The binder covers a surface made mostly of loops, with a mix of hydrophobic, polar and charged side chains, on a superoxide dismutase from a Pseudonocardiales bacterium. Every structure and binding outcome described here comes from computation, with nothing measured.

The target sequence is: MSERWGDGPHTALRRLLIVGTVMAIAPVGCAYHGISIARASTSFDSPESPLFLFGSGTLTPPNPVSKAITYNPDLAPIGAAMTARLIPSTDGSTRAELTVFGLLPNRGYAAHAHTQTCGVTADAAGPRFQNHLDPAATSRAPSSNPRYANPNNEIWLDVRTDDAGAGTSSTTVPFILTDRAPGSIVVHEATRTLTGPGHAGTAGARIACLTLAER

The binder, a nanobody, starts as: QVQLQESGGGLVQAGGSLRLSCAKSGRTFNIYAMGWFRQAPGKEREFVAAIELYYGKTNYADSVKGRFTILRDKGMNTAYLQMNSLEPEDTAVYYCAATVTYPLAPGSFDFWGQGTQVTVSS

Structure prediction before any mutation:
Amino acid sequence: MSERWGDGPHTALRRLLIVGTVMAIAPVGCAYHGISIARASTSFDSPESPLFLFGSGTLTPPNPVSKAITYNPDLAPIGAAMTARLIPSTDGSTRAELTVFGLLPNRGYAAHAHTQTCGVTADAAGPRFQNHLDPAATSRAPSSNPRYANPNNEIWLDVRTDDAGAGTSSTTVPFILTDRAPGSIVVHEATRTLTGPGHAGTAGARIACLTLAER
Amino acid sequence: QVQLQESGGGLVQAGGSLRLSCAKSGRTFNIYAMGWFRQAPGKEREFVAAIELYYGKTNYADSVKGRFTILRDKGMNTAYLQMNSLEPEDTAVYYCAATVTYPLAPGSFDFWGQGTQVTVSS
């Protein structure tokens, strides 16, 4: 179905509040030596600092405000819990951790970081987050090439639950998060993430989603 | 919060060209797409163009296809609207917009700039 852009549902003119302008950071130093202290006049934002991301919540049915959503209550019951942390390190890596409670006992669940926050539909989380973007992928045709869809370029948090339906997984990826970062952790119906050519990164339907925010 | 600042508007003769710029600032890591809307006096605000920041996919309103091009910089902090073959009917306030929402759809834009006036004289 084609998108009807420009078919705004309402003519209500929203007042566009003026949000304060962020000052461009003035150049702080001279780049040249031996002639005169020549300053490079540059206008740029502050250097991006590494992001610490965190999410926690109990799964609800889909709704527009929930940070933790189930799309399949049979596999990811309402009231189950998810907690996740993405912690930068000074060595240029990020540690990722997922903890779940109240999922089905003694079961594997594939899980990955995705680009967007959770929403009413499972698709709202967008594709899997990649540090180096697969040039053949699009937002609608996700990467399945193992050169890009792999646990060193994406954040995979496949977890196995115990007798009580609880589990923890962790991984360390060789990149930090600054100007691009995942918005969510998505749990999938498959018991593990596939790794082979043409299938790398695939994990079946999305069954739960936890929104991440900057800590 | 995300802040959007437009520039590049002005007066131009029919058939002429302008380039609008929109800079986003603040901590903006979850912005999925940027776009342009316009509102002529007495009319509803309408979509013009949008670009996905990561993969670069573009969308255009039918009324501007072939004449307008939306672009982004490599740093994903600035969206541009190159407007060619301007017509008097293109006269409007042009608003930059941004969204965190996927998939991209009408009405999904959450953040808005102040707008910049484009006037095309006959």

Both chains are numbered sequentially, with no antibody scheme. Each round mutates the parent sequence, meaning the best binder so far, and is compared with it.

Would Y54K, in CDR2, hurt how this binder sticks to the target? Yes, it is predicted to hurt. The tyrosine lies against the target's T115, L133 and R180, while the lysine variant cannot be placed reliably. Trading a broad ring for a positive charge beside an arginine is a plausible cause.

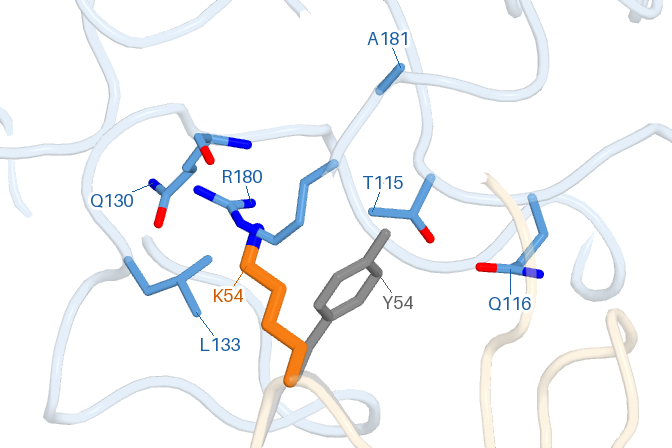
Binder mutation Y54K near target T115, L133 and R180, with the old side chain gray, the new one orange and target residues blue. The close-ups each come from a single predicted structure, whose polar contacts are dashed; the text counts only contacts that most of the models share.

What do N59V in CDR2 and Y102L in CDR3 do to affinity? They lower it, by prediction. Binder N59 only grazes target W5, but Y102 meets target Q116, D123, A124, G126 and S139, hydrogen bonding to the S139 backbone. The variant has no dependable pose. Losing the ring is the likelier cause, though the pairing leaves that open.

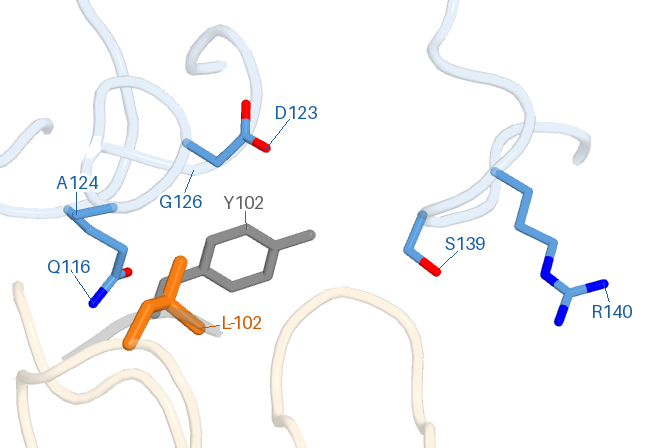
Y102L among target Q116, D123, A124, G126 and S139.

Is complex formation favoured or disfavoured by Y102W? Disfavoured, the model says. Tryptophan keeps this position aromatic, yet no clear binding mode emerges. Its double ring may fit poorly where tyrosine sits, between the target's D123–G126 stretch and S139.

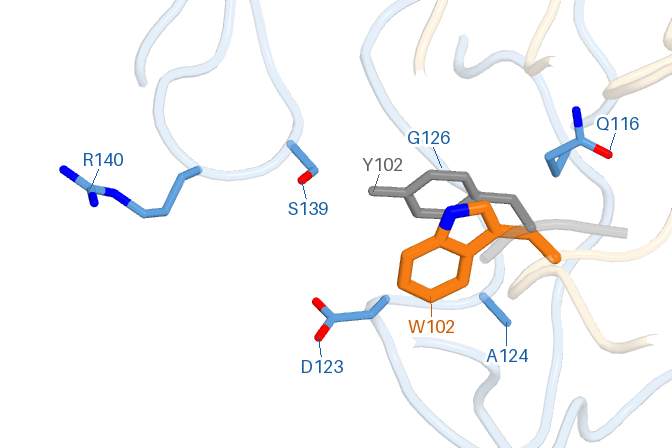
Y102W beside target D123, A124, G126 and S139.

Would N30G in CDR1 and F109Y in CDR3 weaken the binder's hold? Yes, weaker binding is expected. Binder N30 bonds to target Q116 through its backbone, and F109 rests on target W5. The variant's placement is uncertain. Glycine may loosen the loop, or the added hydroxyl may suit a hydrophobic contact poorly.

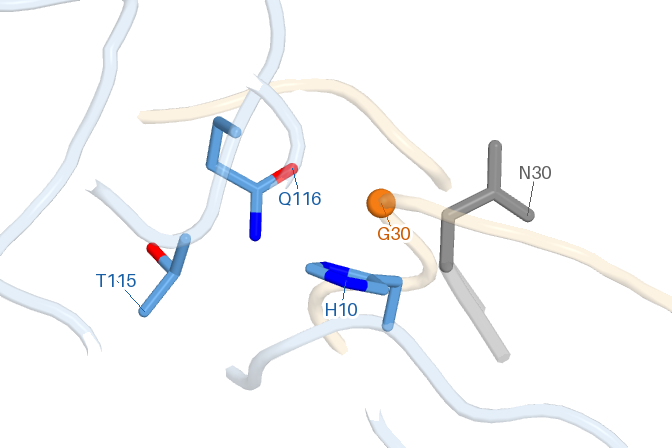
N30G near target T115 and Q116.

How do F29H in CDR1 and L104P in CDR3 affect affinity? They raise predicted affinity, and this variant becomes the parent sequence. The histidine keeps phenylalanine's contacts with target L51 and A181 and trades L53 for R180. The proline stays against target W5 and may stiffen CDR3. As the binder shifts, its Y32 reaches target P127 and its A50 reaches W5. Neither mutation can take the credit alone.

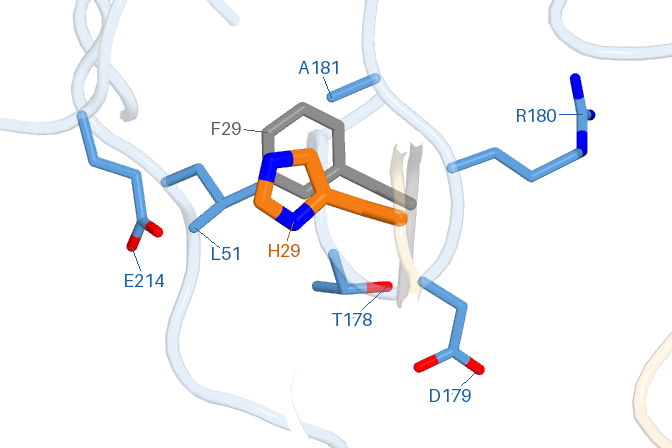
F29H near target L51, R180 and A181.

Do E52S in CDR2 and V100H in CDR3 favour or disfavour the complex? They strongly disfavour it in the prediction. Binder E52 just brushes target S139, while the V100 backbone hydrogen bonds to target Q116. With no credible pose for the variant, contacts cannot show which mutation is responsible.

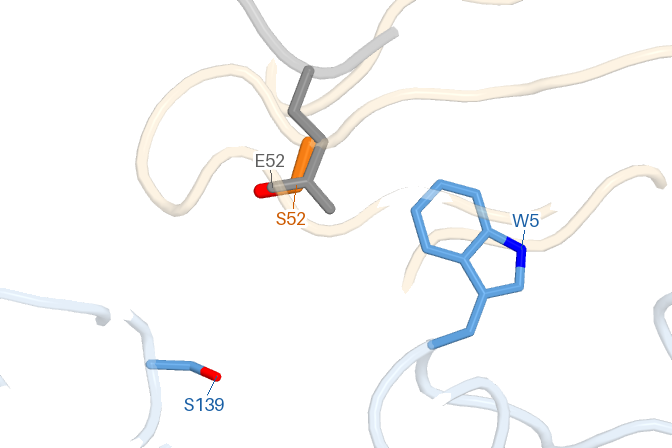
E52S with target W5 and S139.

Would V100F and P104L, both in CDR3, hurt binding? Yes, they are predicted to hurt a great deal. The backbone bond to target Q116 survives, and leucine still touches target W5. However, the binder moves, pulling its Y32 off target P127 and its A50 off W5. Those contacts arrive with P104 and leave with it, hinting at a role for proline, though the bulkier F100 could also be responsible.

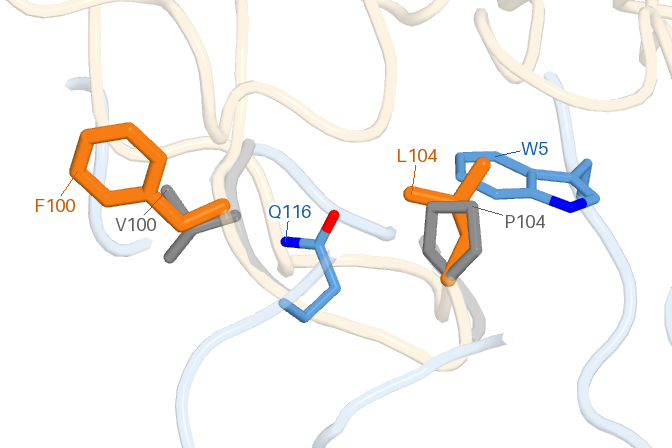
P104L and V100F with target W5 and Q116.

What does Y102F do to the binder's affinity? It raises the computed affinity and is carried forward. In a slightly altered pose, the ring keeps its contacts with target Q116, D123, A124, G126, P127 and S139 but loses the hydrogen bond to S139. The ring's fit apparently matters more than the hydroxyl, which may cost more to strip of water than its bond repays.

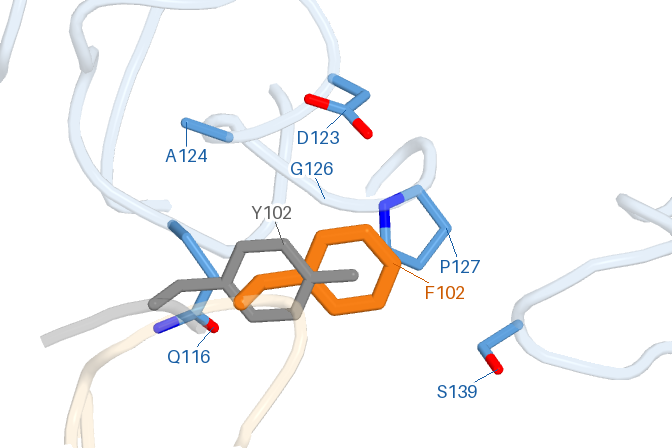
Y102F among target D123, G126, P127 and S139.

Is complex formation favoured or disfavoured by T28Y in CDR1 with F102Q? Heavily disfavoured, by prediction. Binder T28 hardly reaches target D179, whereas tyrosine meets target L51, L53 and A181 and bonds to the T178 and P182 backbones. Meanwhile binder H29 loses its contacts, and Q102 retains only target A124. A flexible, polar side chain probably cannot replace the ring at 102.

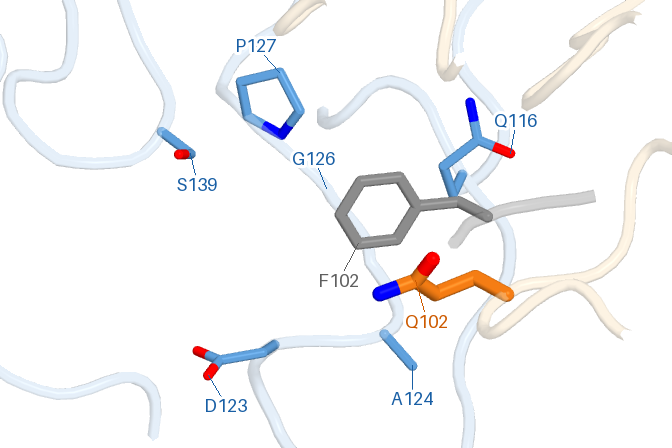
F102Q near target D123, A124, P127 and S139.

Would H29F with A105D, in CDR3, hurt how the binder sticks? Yes, the modelled binding weakens. The binder adopts a different pose, where F29 has no lasting contact in place of histidine's hold on target L51, R180 and A181. Position 105, formerly skimming target W5, forms a salt bridge with target R140. That charge pair may draw the binder into a poorer arrangement.

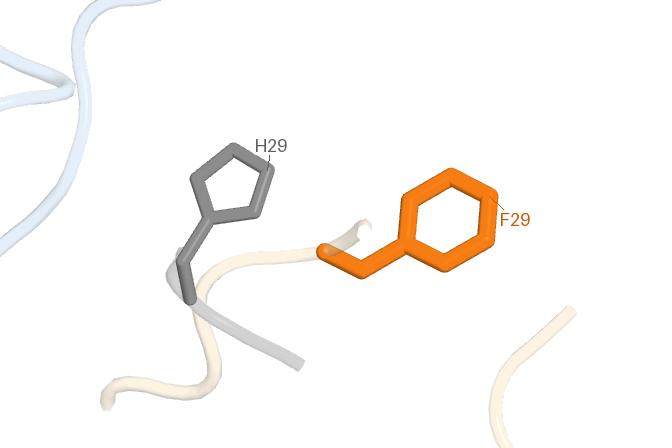
H29F, with no target residue close enough to be drawn.

What do T28F and A105K do to affinity? They are predicted to raise it, and both join the parent sequence. Position 28 still only grazes target D179, and K105 lightly touches target E3 as well as W5. Binder H29 gains a backbone-to-backbone hydrogen bond with target A181. Lysine may suit the acidic E3, but such faint contacts do not really explain the gain.

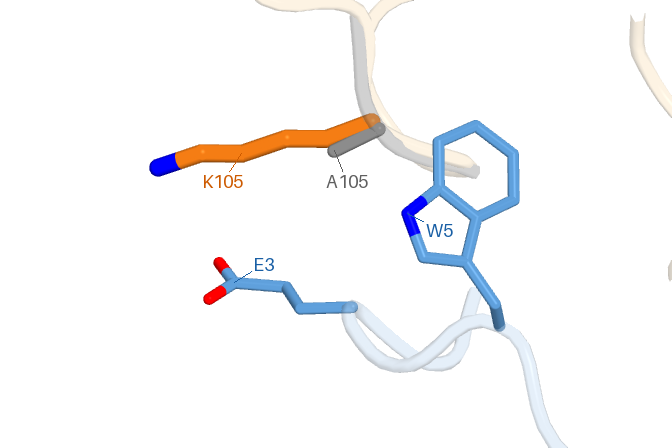
A105K beside target E3 and W5.

Do K105N and F109I favour or disfavour the complex? They disfavour it, according to the model. Asparagine loses lysine's light touch on target E3 and W5, while isoleucine still meets W5. The pose shifts, breaking hydrogen bonds from binder H29 to target A181 and from framework S63 to target D7. The lost charge or the lost ring could be behind this.

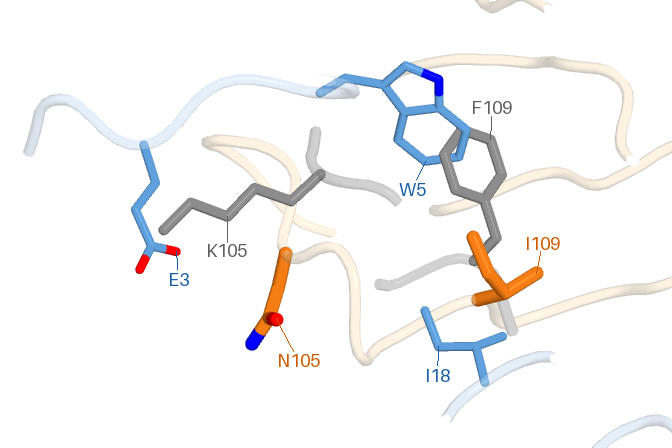
F109I and K105N with target E3, W5 and I18.

Would F102W hurt binding? Yes, severely, in the prediction. Tryptophan gains a hydrogen bond to the target's D123 backbone and stays against G126 and S139, but leaves P127. Binder Y32 also loses P127, and binder S63 loses target D7. As with Y102W, the larger ring seems to fit badly.

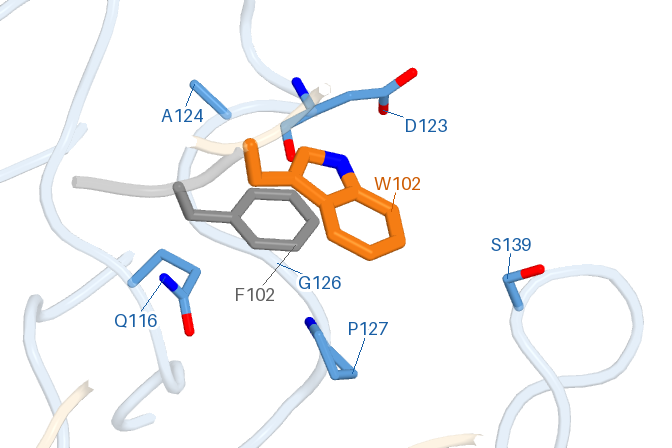
F102W among target D123, G126, P127 and S139.

How do E52Y and K105L change affinity? They lower predicted affinity sharply. The original residues only skim the target, E52 at S139 and K105 at E3 and W5, and the variant finds no trustworthy pose. Both mutations remove a charge, but the contacts leave the large drop unexplained.

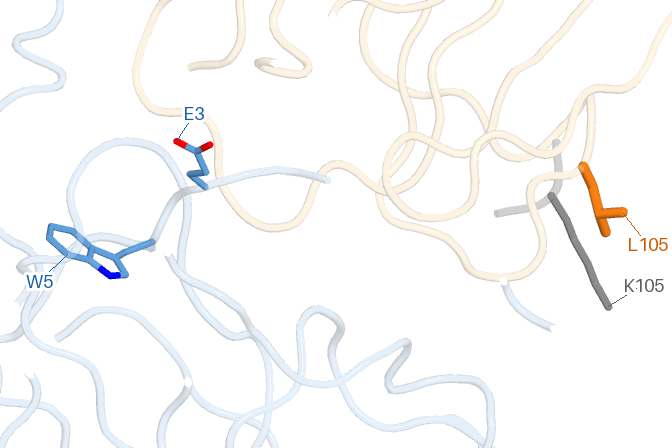
K105L near target E3 and W5.

Is complex formation favoured or disfavoured by R27F, in CDR1? Strongly disfavoured, as computed. The arginine forms a salt bridge with target E214, bonds to the target's S49 and P50 backbones and touches L51. Phenylalanine keeps only L51, and binder H29 loses its hold on target L51, R180 and A181. Arginine's charge and hydrogen bond donors probably anchor the loop.

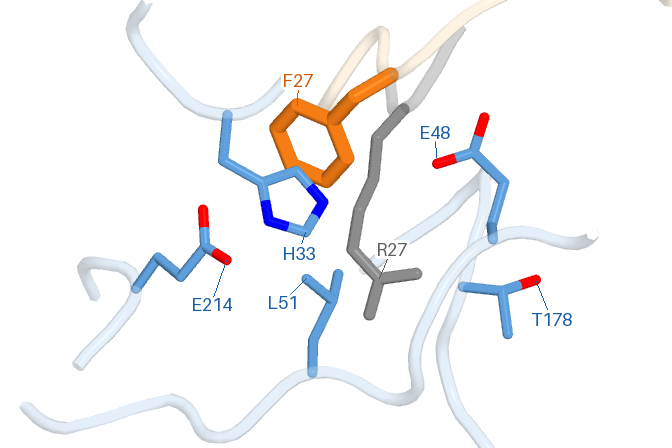
R27F near target E48, L51 and E214.

Would V100T and G107K, both in CDR3, hurt how the binder sticks? No, the prediction shows no real effect, and the parent sequence stays. Threonine, shaped like valine, keeps the backbone bond to target Q116. Lysine reaches target T11 and bonds through its backbone to target R15, where glycine has no regular contact. Binder F28 settles against target L51, L53 and A181 as H29 loses contacts, so gains and losses may cancel.

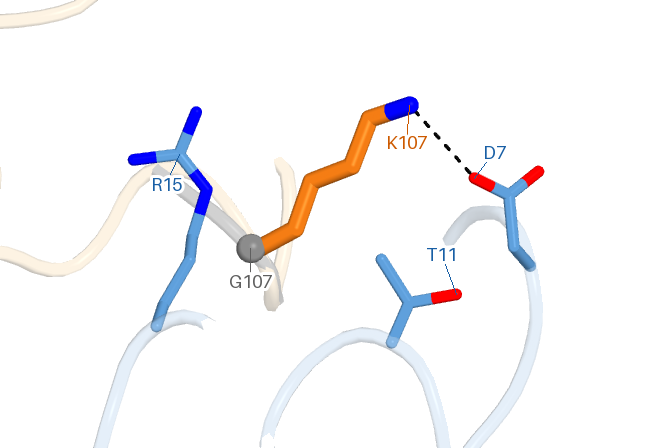
G107K with target D7, T11 and R15.

What do Y32V in CDR1 and N59W do to affinity? They lower it greatly, by prediction. Valine keeps target Q116 but falls short of P127, while tryptophan, like asparagine, touches target W5. Binder F28 again takes over from H29 at target L51. Since that exchange also accompanies the previous round's neutral result, the lost P127 contact or crowding at W5 is the likelier cause.

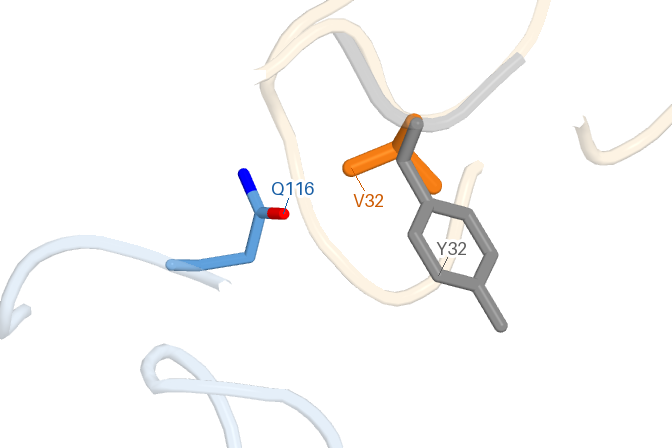
Y32V beside target Q116.

The best design overall carries T28F, F29H, Y102F, L104P and A105K. It is predicted to bind far better than the starting nanobody, with a confidently modelled interface.

Its sequence is: QVQLQESGGGLVQAGGSLRLSCAKSGRFHNIYAMGWFRQAPGKEREFVAAIELYYGKTNYADSVKGRFTILRDKGMNTAYLQMNSLEPEDTAVYYCAATVTFPPKPGSFDFWGQGTQVTVSS

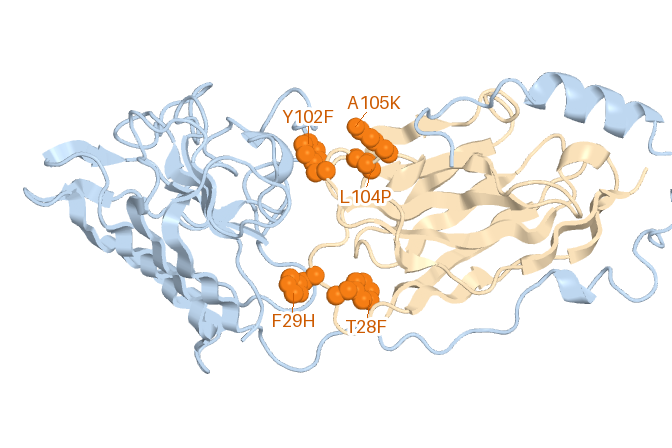
The final complex, with the target pale blue, the binder pale orange and side chains that differ from the start as orange spheres.

For this target, the predictions most clearly favour phenylalanine at binder position 102, against target D123, G126, P127 and S139; arginine at 27, pairing with target E214; and tyrosine over lysine at 54, beside target L133 and R180. Paired mutations give weaker support for histidine at 29 near target A181, tyrosine at 32 reaching target P127, a compact residue at 100 whose backbone bonds to target Q116, and lysine at 105 near target E3. Binder F47, P104, P106 and F109 supply nonpolar rings around target W5.

The predictions argue against tryptophan at 102 and, less certainly, against nonaromatic residues there, bulky ones at 100 and replacing E52. They also give little reason to chase a new hydrogen bond or salt bridge that comes at the cost of established contacts.